# Side-chain swaps in a nanobody against a Psychrobacter carrier domain-containing protein

Target sequence: MTHEKIMKLVANTIEETFMVDATEVTRDTVAIDISGWDSLSHTILLSNIEDQLDQTLDLEELDFKNVGDLVDFIIKQVNSSL

Starting nanobody: QVQLVESGGGSVQPGESLRLSCQASGRSISNLVLAWYRQAPGKQRELVARILADGRTRYGDSAWGRFTISRDNTRNTVYLQMTSLNVEDTAVYYCNGILPWSGGGMTLRSYWGRGTQVTVSS

A model of the two together, with the target as the first chain:
Amino acid sequence: MTHEKIMKLVANTIEETFMVDATEVTRDTVAIDISGWDSLSHTILLSNIEDQLDQTLDLEELDFKNVGDLVDFIIKQVNSSL
Amino acid sequence: QVQLVESGGGSVQPGESLRLSCQASGRSISNLVLAWYRQAPGKQRELVARILADGRTRYGDSAWGRFTISRDNTRNTVYLQMTSLNVEDTAVYYCNGILPWSGGGMTLRSYWGRGTQVTVSS
């Protein structure tokens, strides 16, 4: 899947999880910008992304700060399963 | 700092059941994402089962319908009930814990147990 497809999937999942407008989600969006995004709901978002991908993500130690880093992580996971 | 210790592994015959346990120390598991992974010789480590802090579960393809992950927060323990075991289930099984982190960064911290051997042979 392309970066654009994964970015759209993540933005739509953020919209569904937190009830925000997906068109306002960018690579630079941080968790504090979105009401309801905290440590617990972060894991719920990841689970919702797995549902949309129909693919399990290996949750490992991740040090990232914005949505762009999350998208890049997902791309890496999806491409490594090829 | 979290320490995870697996137990309950062993040798069994095809068709039998085992229950694996993972005892956590250093922190309550109530806020952790907990999982079992396995690695057979010569293969990549794969997810068997995961359970979120709110109790939602996800299973890897290899576990389909045969394994059940559960958590007991009062005993600080996560379990994997395995049934209908076959030779392909032979592997080292690892307990994994993820501590989510909030704020301006979305950092996850990962903790791993040392593993417990499960061997299925006739």
């Amino acid at each position: 899947m392309t970066h654009e497809k994964i970015m759209k999937l993540v933005a739509n999942t953020i919209e569904e999880t937190f009830m925000v407008d997906a068109t306002e989600v960018t690579r630079d969006t941080v968790a504090i910008d979105i009401s309801g995004w905290d440590s617990l709901s972060h894991t719920i978002l990841l689970s919702n992304i797995e549902d949309q991908l129909d693919q399990t993500l290996d949750l490992e130690e991740l040090d990232f700060k914005n949505v762009g880093d999350l998208v890049d992580f997902i791309i890496k996971q999806v491409n490594s399963s090829l | 700092q979290v320490q995870l210790v697996e137990s309950g592994g062993g040798s069994v015959q095809p068709g039998e059941s085992l229950r694996l346990s993972c005892q956590a120390s250093g922190r309550s598991i109530s806020n952790l994402v907990l999982a079992w992974y396995r690695q057979a010789p010569g293969k990549q480590r794969e997810l068997v089962a995961r359970i979120l802090a709110d109790g939602r579960t996800r299973y890897g393809d290899s576990a389909w319908g045969r394994f059940t992950i559960s958590r007991d927060n009062t005993r600080n323990t996560v379990y994997l009930q395995m049934t209908s075991l076959n030779v392909e289930d032979t592997a080292v099984y690892y307990c994994n814990g993820i501590l989510p982190w909030s704020g301006g960064g979305m950092t996850l911290r990962s903790y791993w147990g040392r593993g417990t051997q499960v061997t299925v042979s006739s």

The target was a carrier domain-containing protein from Psychrobacter, or possibly one domain of it. Its site included a helical face, running from S39 to the acidic E50 and D51, and a stretch of loop and strand from T56 to K65. Residues are numbered sequentially along each chain, not by an antibody scheme. All structures and outcomes here come from computation, not from measurement.

Each trial altered the parent sequence, meaning the best design up to that point.

## Trial 1: S to D at position 28, W to P at position 101

Binder S28 had no stable contact, and W101 only grazed target S39. The calculation disfavored the pair and gave no reliable binding geometry. Proline may have constrained the binder's CDR3 loop, but the contacts offered no explanation.

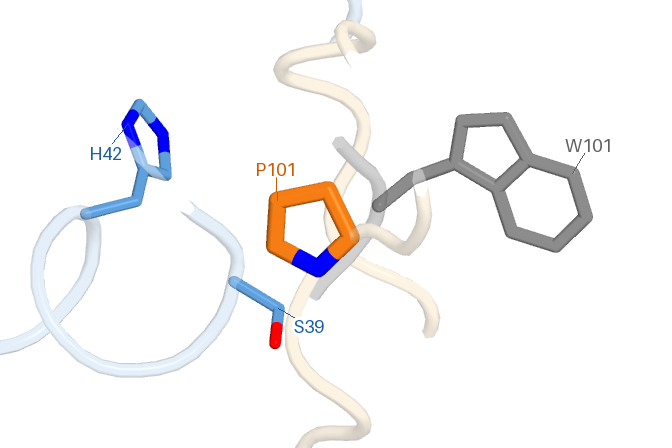
W to P at position 101 near target S39 and H42, with the old side chain gray, the new one orange and target residues blue. Here and below, any dashes link polar atoms that lie close in one sampled model; a bond that most other predictions lack is treated as absent in the text.

## Trial 2: R to L at position 58, I to F at position 98

Binder R58 formed salt bridges with target E50 and D51 and hydrogen-bonded to S47, while binder I98 rested on target L59. Computed binding went down, and the nanobody's placement was uncertain. Leucine cannot form salt bridges, a plausible cost, although the larger phenylalanine may also have fitted poorly.

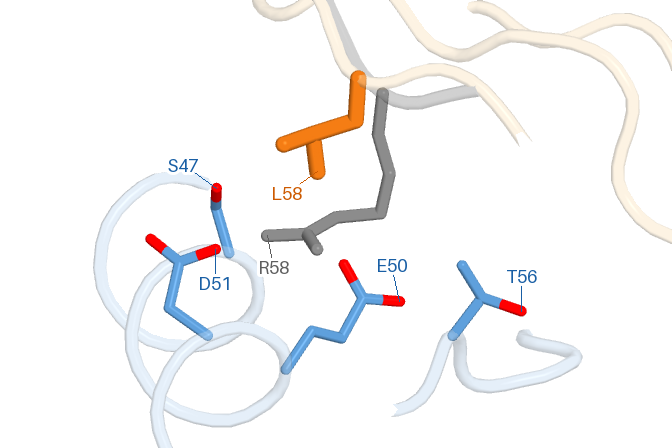
R to L at position 58, with target S47, E50, D51 and T56.

## Trial 3: G to Q at position 103, L to Q at position 108

Binder G103 lacked a steady partner, whereas L108 lay against target L62 and paired with its backbone. The swaps were predicted to be harmful, and no dependable complex emerged. A polar glutamine may have been ill suited to leucine's hydrophobic surroundings.

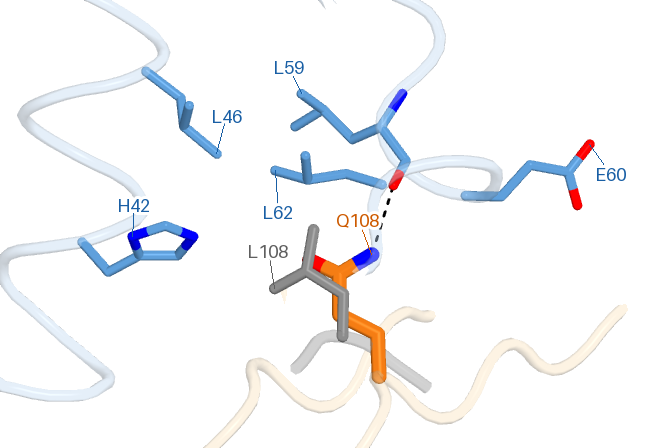
L to Q at position 108, with target H42, L46, L59 and L62.

## Trial 4: S to N at position 102, G to D at position 105

Neither binder residue touched the target consistently. The modelled interaction got weaker, with no clear arrangement of the chains. Lost contacts could not explain this, though the loop may have needed glycine's flexibility.

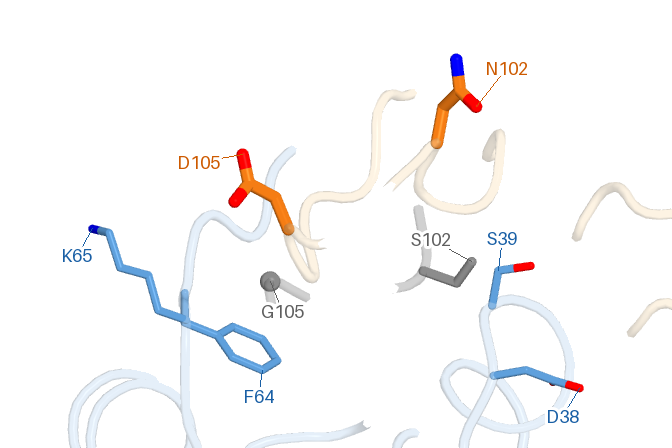
S to N at position 102 and G to D at position 105, with target D38, S39, F64 and K65.

## Trial 5: V to L at position 33, R to K at position 58

Binder V33 sat on target T43, and binder R58 engaged target S47, E50 and D51. The variant was predicted to bind more weakly and could not be placed reliably. Both swaps were conservative, so arginine's branched hydrogen-bonding group or valine's compactness may have mattered.

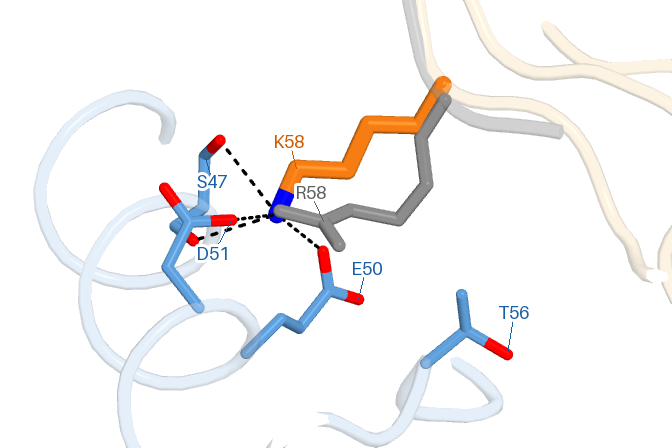
R to K at position 58, with target S47, E50, D51 and T56.

## Trial 6: R to W at position 50, G to M at position 104

Binder R50 made a salt bridge to target E50, a hydrogen bond to the L57 backbone and contact with L59. Binder G104 had no regular partner. The combination was disfavored, and its geometry remained unsettled. Replacing a paired charge with a bulky neutral ring was a likely cause.

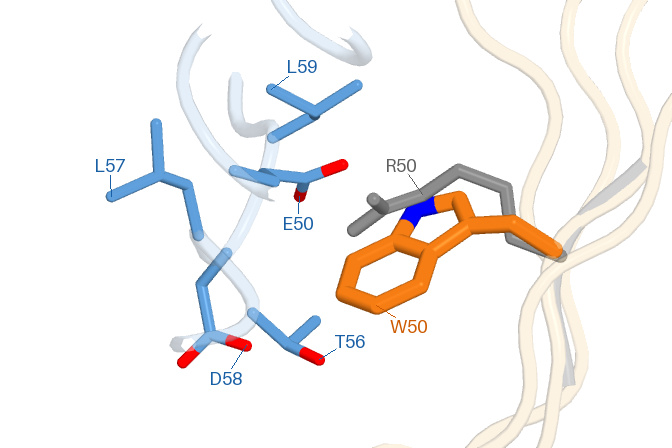
R to W at position 50, overlaid on the parent's pose, with target E50, L57 and L59.

## Trial 7: P to V at position 100, G to E at position 104

Binder P100 lay against target S39 and T43, while G104 made no lasting contact. Computed binding went up, and both swaps entered the parent sequence.

V100 kept those contacts and added target H42; E104 found no steady partner. Binder M106 traded target A31 and N66 for D38 and S39, binder L108 gained target F64, and binder L52 lost target T43. Valine may have seated CDR3 better against the helix, although its effect was not isolated.

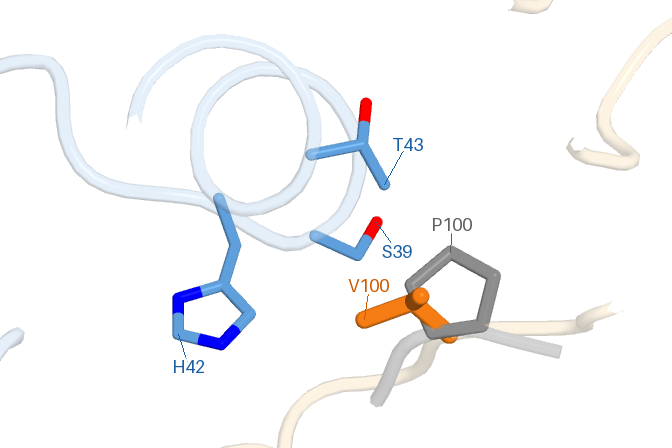
P to V at position 100, with target S39, H42 and T43.

## Trial 8: R to K at position 50, G to D at position 105

Binder R50 linked target E50, L57 and L59, and binder G105 brushed target F64 and K65. The modelled interaction got much weaker, leaving no trustworthy structure. Lysine may have been unable to bridge arginine's partners, but the aspartate had also appeared in a disfavored pair in trial 4.

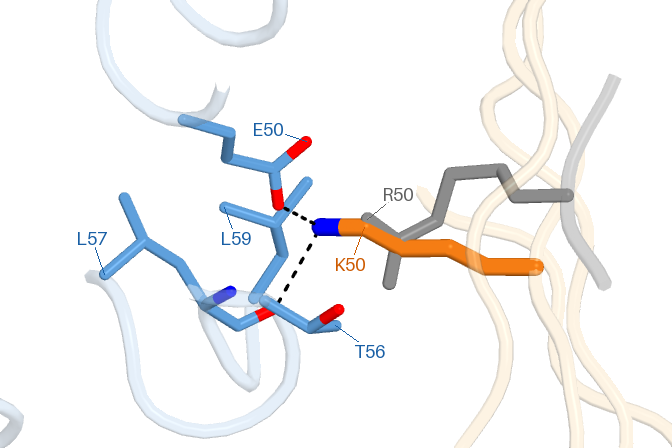
R to K at position 50, with target E50, T56, L57 and L59.

## Trial 9: N to G at position 31, R to G at position 56

Binder N31 lightly touched target L40, and binder R56 leaned on target I44. The calculation strongly disfavored the variant and could not position it with confidence. The glycines removed side chains and may also have loosened CDR1 and CDR2.

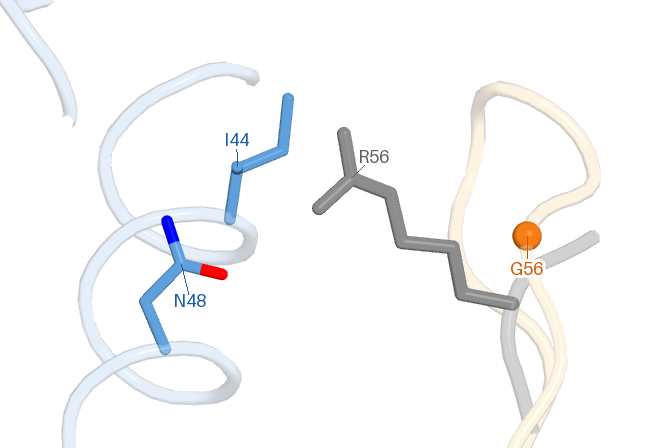
R to G at position 56, with target I44 and N48.

## Trial 10: R to G at position 56, V to I at position 100

Binder R56 contacted target I44, and binder V100 met target S39, H42 and T43. Computed binding went down sharply, with no reliable pose. A second large loss with G56 suggested that the arginine mattered, though isoleucine might also have crowded the helix.

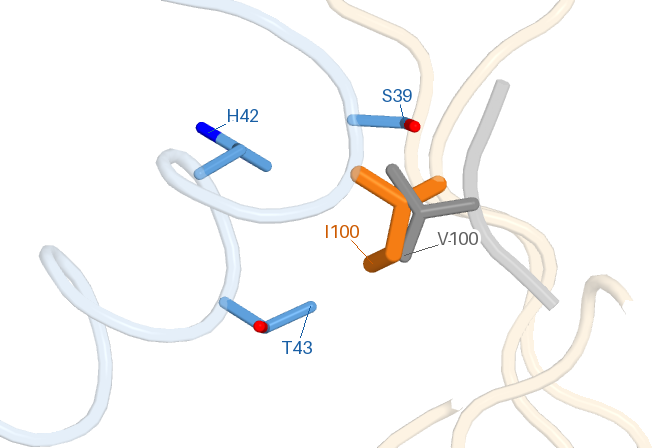
V to I at position 100, with target S39, H42 and T43.

## Trial 11: N to R at position 31, R to K at position 50

Binder N31 skimmed target L40, while binder R50 held target E50, L57 and L59. These swaps were predicted to be very harmful, and the new contacts could not be established. Together with trial 8, this suggested that positive charge alone was insufficient at position 50, although lysine was never tested by itself.

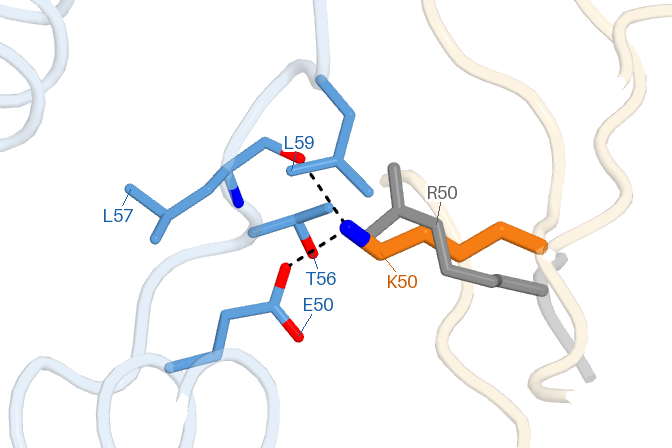
R to K at position 50, beside target E50, T56, L57 and L59.

## Trial 12: D to N at position 54, S to Q at position 102

Binder D54 and S102 made glancing contact with target I44 and S39, respectively. The variant was predicted to bind more tightly and became the parent sequence.

N54 still only grazed target I44, Q102 reached lightly across target A31, I32 and W37 to S39, and binder L52 regained target T43. Glutamine's longer reach may have helped, as may removing a negative charge opposite an acidic target.

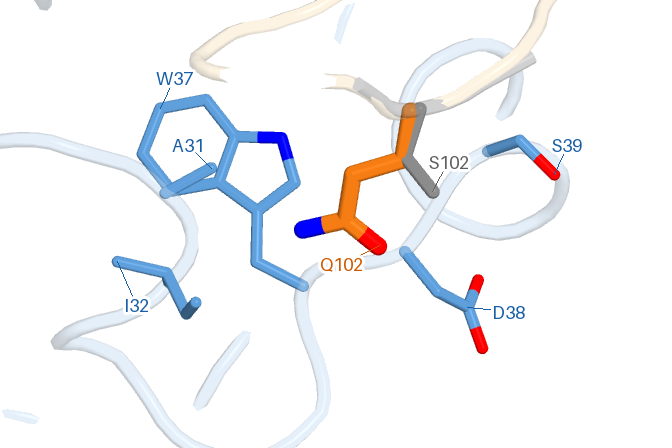
S to Q at position 102, with target A31, I32, W37, D38 and S39.

## Trial 13: A to P at position 53, S to A at position 110

Binder A53 scarcely reached target L40, and binder S110 by now only brushed target E61. The calculation favored the pair, and both swaps were carried forward.

P53 packed against target L40 and T43, while the A110 backbone hydrogen-bonded to target E61. The proline ring probably supplied useful nonpolar surface, but either swap could have produced the gain.

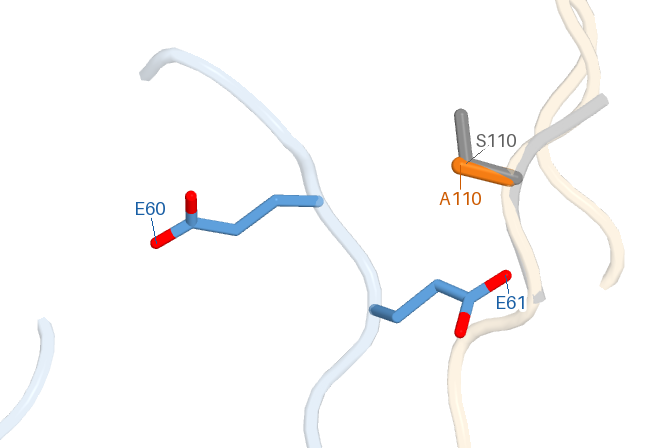
S to A at position 110, with target E60 and E61.

## Trial 14: W to E at position 101

Binder W101 had no persistent target contact in this parent sequence. The swap was predicted to be helpful and was kept. E101 had no such contact either, so direct interactions did not explain the gain. A charged side chain may have suited an exposed loop position better than a large aromatic one.

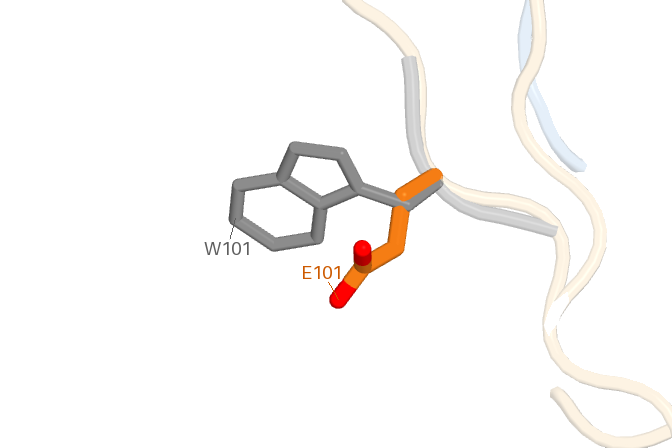
W to E at position 101, with no target residue close enough to be drawn.

## Trial 15: P to Y at position 53, A to K at position 110

Binder P53 rested on target L40 and T43, and the A110 backbone bonded to target E61. The modelled interaction got weaker.

Y53 touched target L40 and I44, while K110 engaged target E60 in place of E61. Binder L108 and W112 gained packing, but L47 and L52 lost theirs, and R58 lost its bond to the target S47 backbone. The larger side chains may have shifted the nanobody off its better seating.

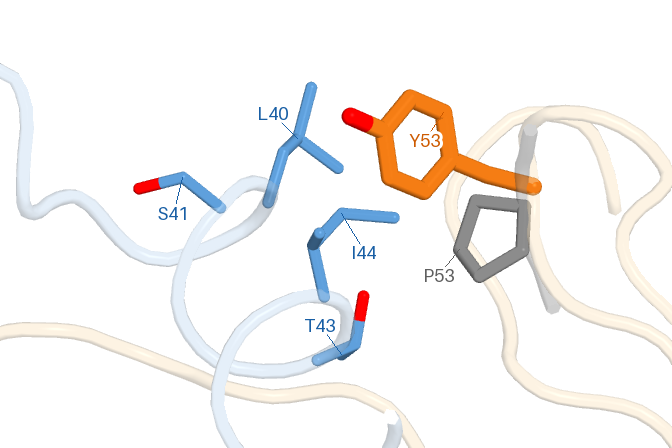
P to Y at position 53, with target L40, S41, T43 and I44.

## Trial 16: L to M at position 52, T to D at position 107

Binder L52 lay on target T43, and binder T107 hydrogen-bonded to target D63. The variant was predicted to bind far more weakly.

M52 met target S47 instead, and D107 placed a negative charge beside target D63. Despite some new contacts elsewhere, binder N31 lost target L40, and binder R58 lost its links to the target E50 carboxylate and S47 backbone. Charge repulsion was a likely cause, though methionine may have contributed.

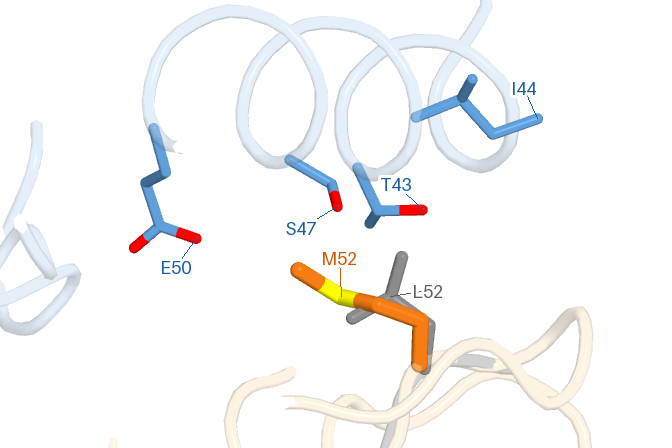
L to M at position 52, with target T43, I44, S47 and E50.

## The final design and what the target wants

The best design came from trial 14 and carried P53, N54, V100, E101, Q102, E104 and A110. It was predicted to bind far more tightly than the starting nanobody, with a confidently modelled interface.

Final nanobody: QVQLVESGGGSVQPGESLRLSCQASGRSISNLVLAWYRQAPGKQRELVARILPNGRTRYGDSAWGRFTISRDNTRNTVYLQMTSLNVEDTAVYYCNGILVEQGEGMTLRAYWGRGTQVTVSS

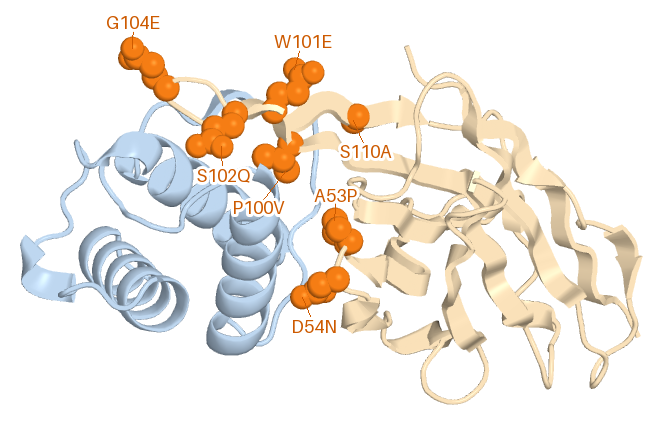
The final complex, with the target pale blue, the binder pale orange and side chains that differ from the start as orange spheres.

The predictions favor arginines at binder positions 50, 56 and 58, which in the final model combined salt bridges to target E50 or D51 with nearby hydrogen bonds. Against the target helix from S39 to T43, they favor modestly sized nonpolar side chains: binder V33, L52, P53 and V100.

In CDR3, they favor hydrophobic I98, M106 and L108, which together covered target W37, H42, L59 and F64. The last two also paired with the backbone of the target strand. Binder T107 supplied a neutral hydrogen-bond partner for target D63, Q102 bonded to the target S39 backbone, and the small A110 offered its backbone to target E61.

The predictions argue against replacing the arginines, even with lysine at 50 or 58, and against bulk at 53 and 110, a polar residue at 108, or aspartate at 105 or 107. These cautions are inferences from paired swaps. Negative charge was accommodated at binder positions 101 and 104, where it made no steady contact with this acidic target.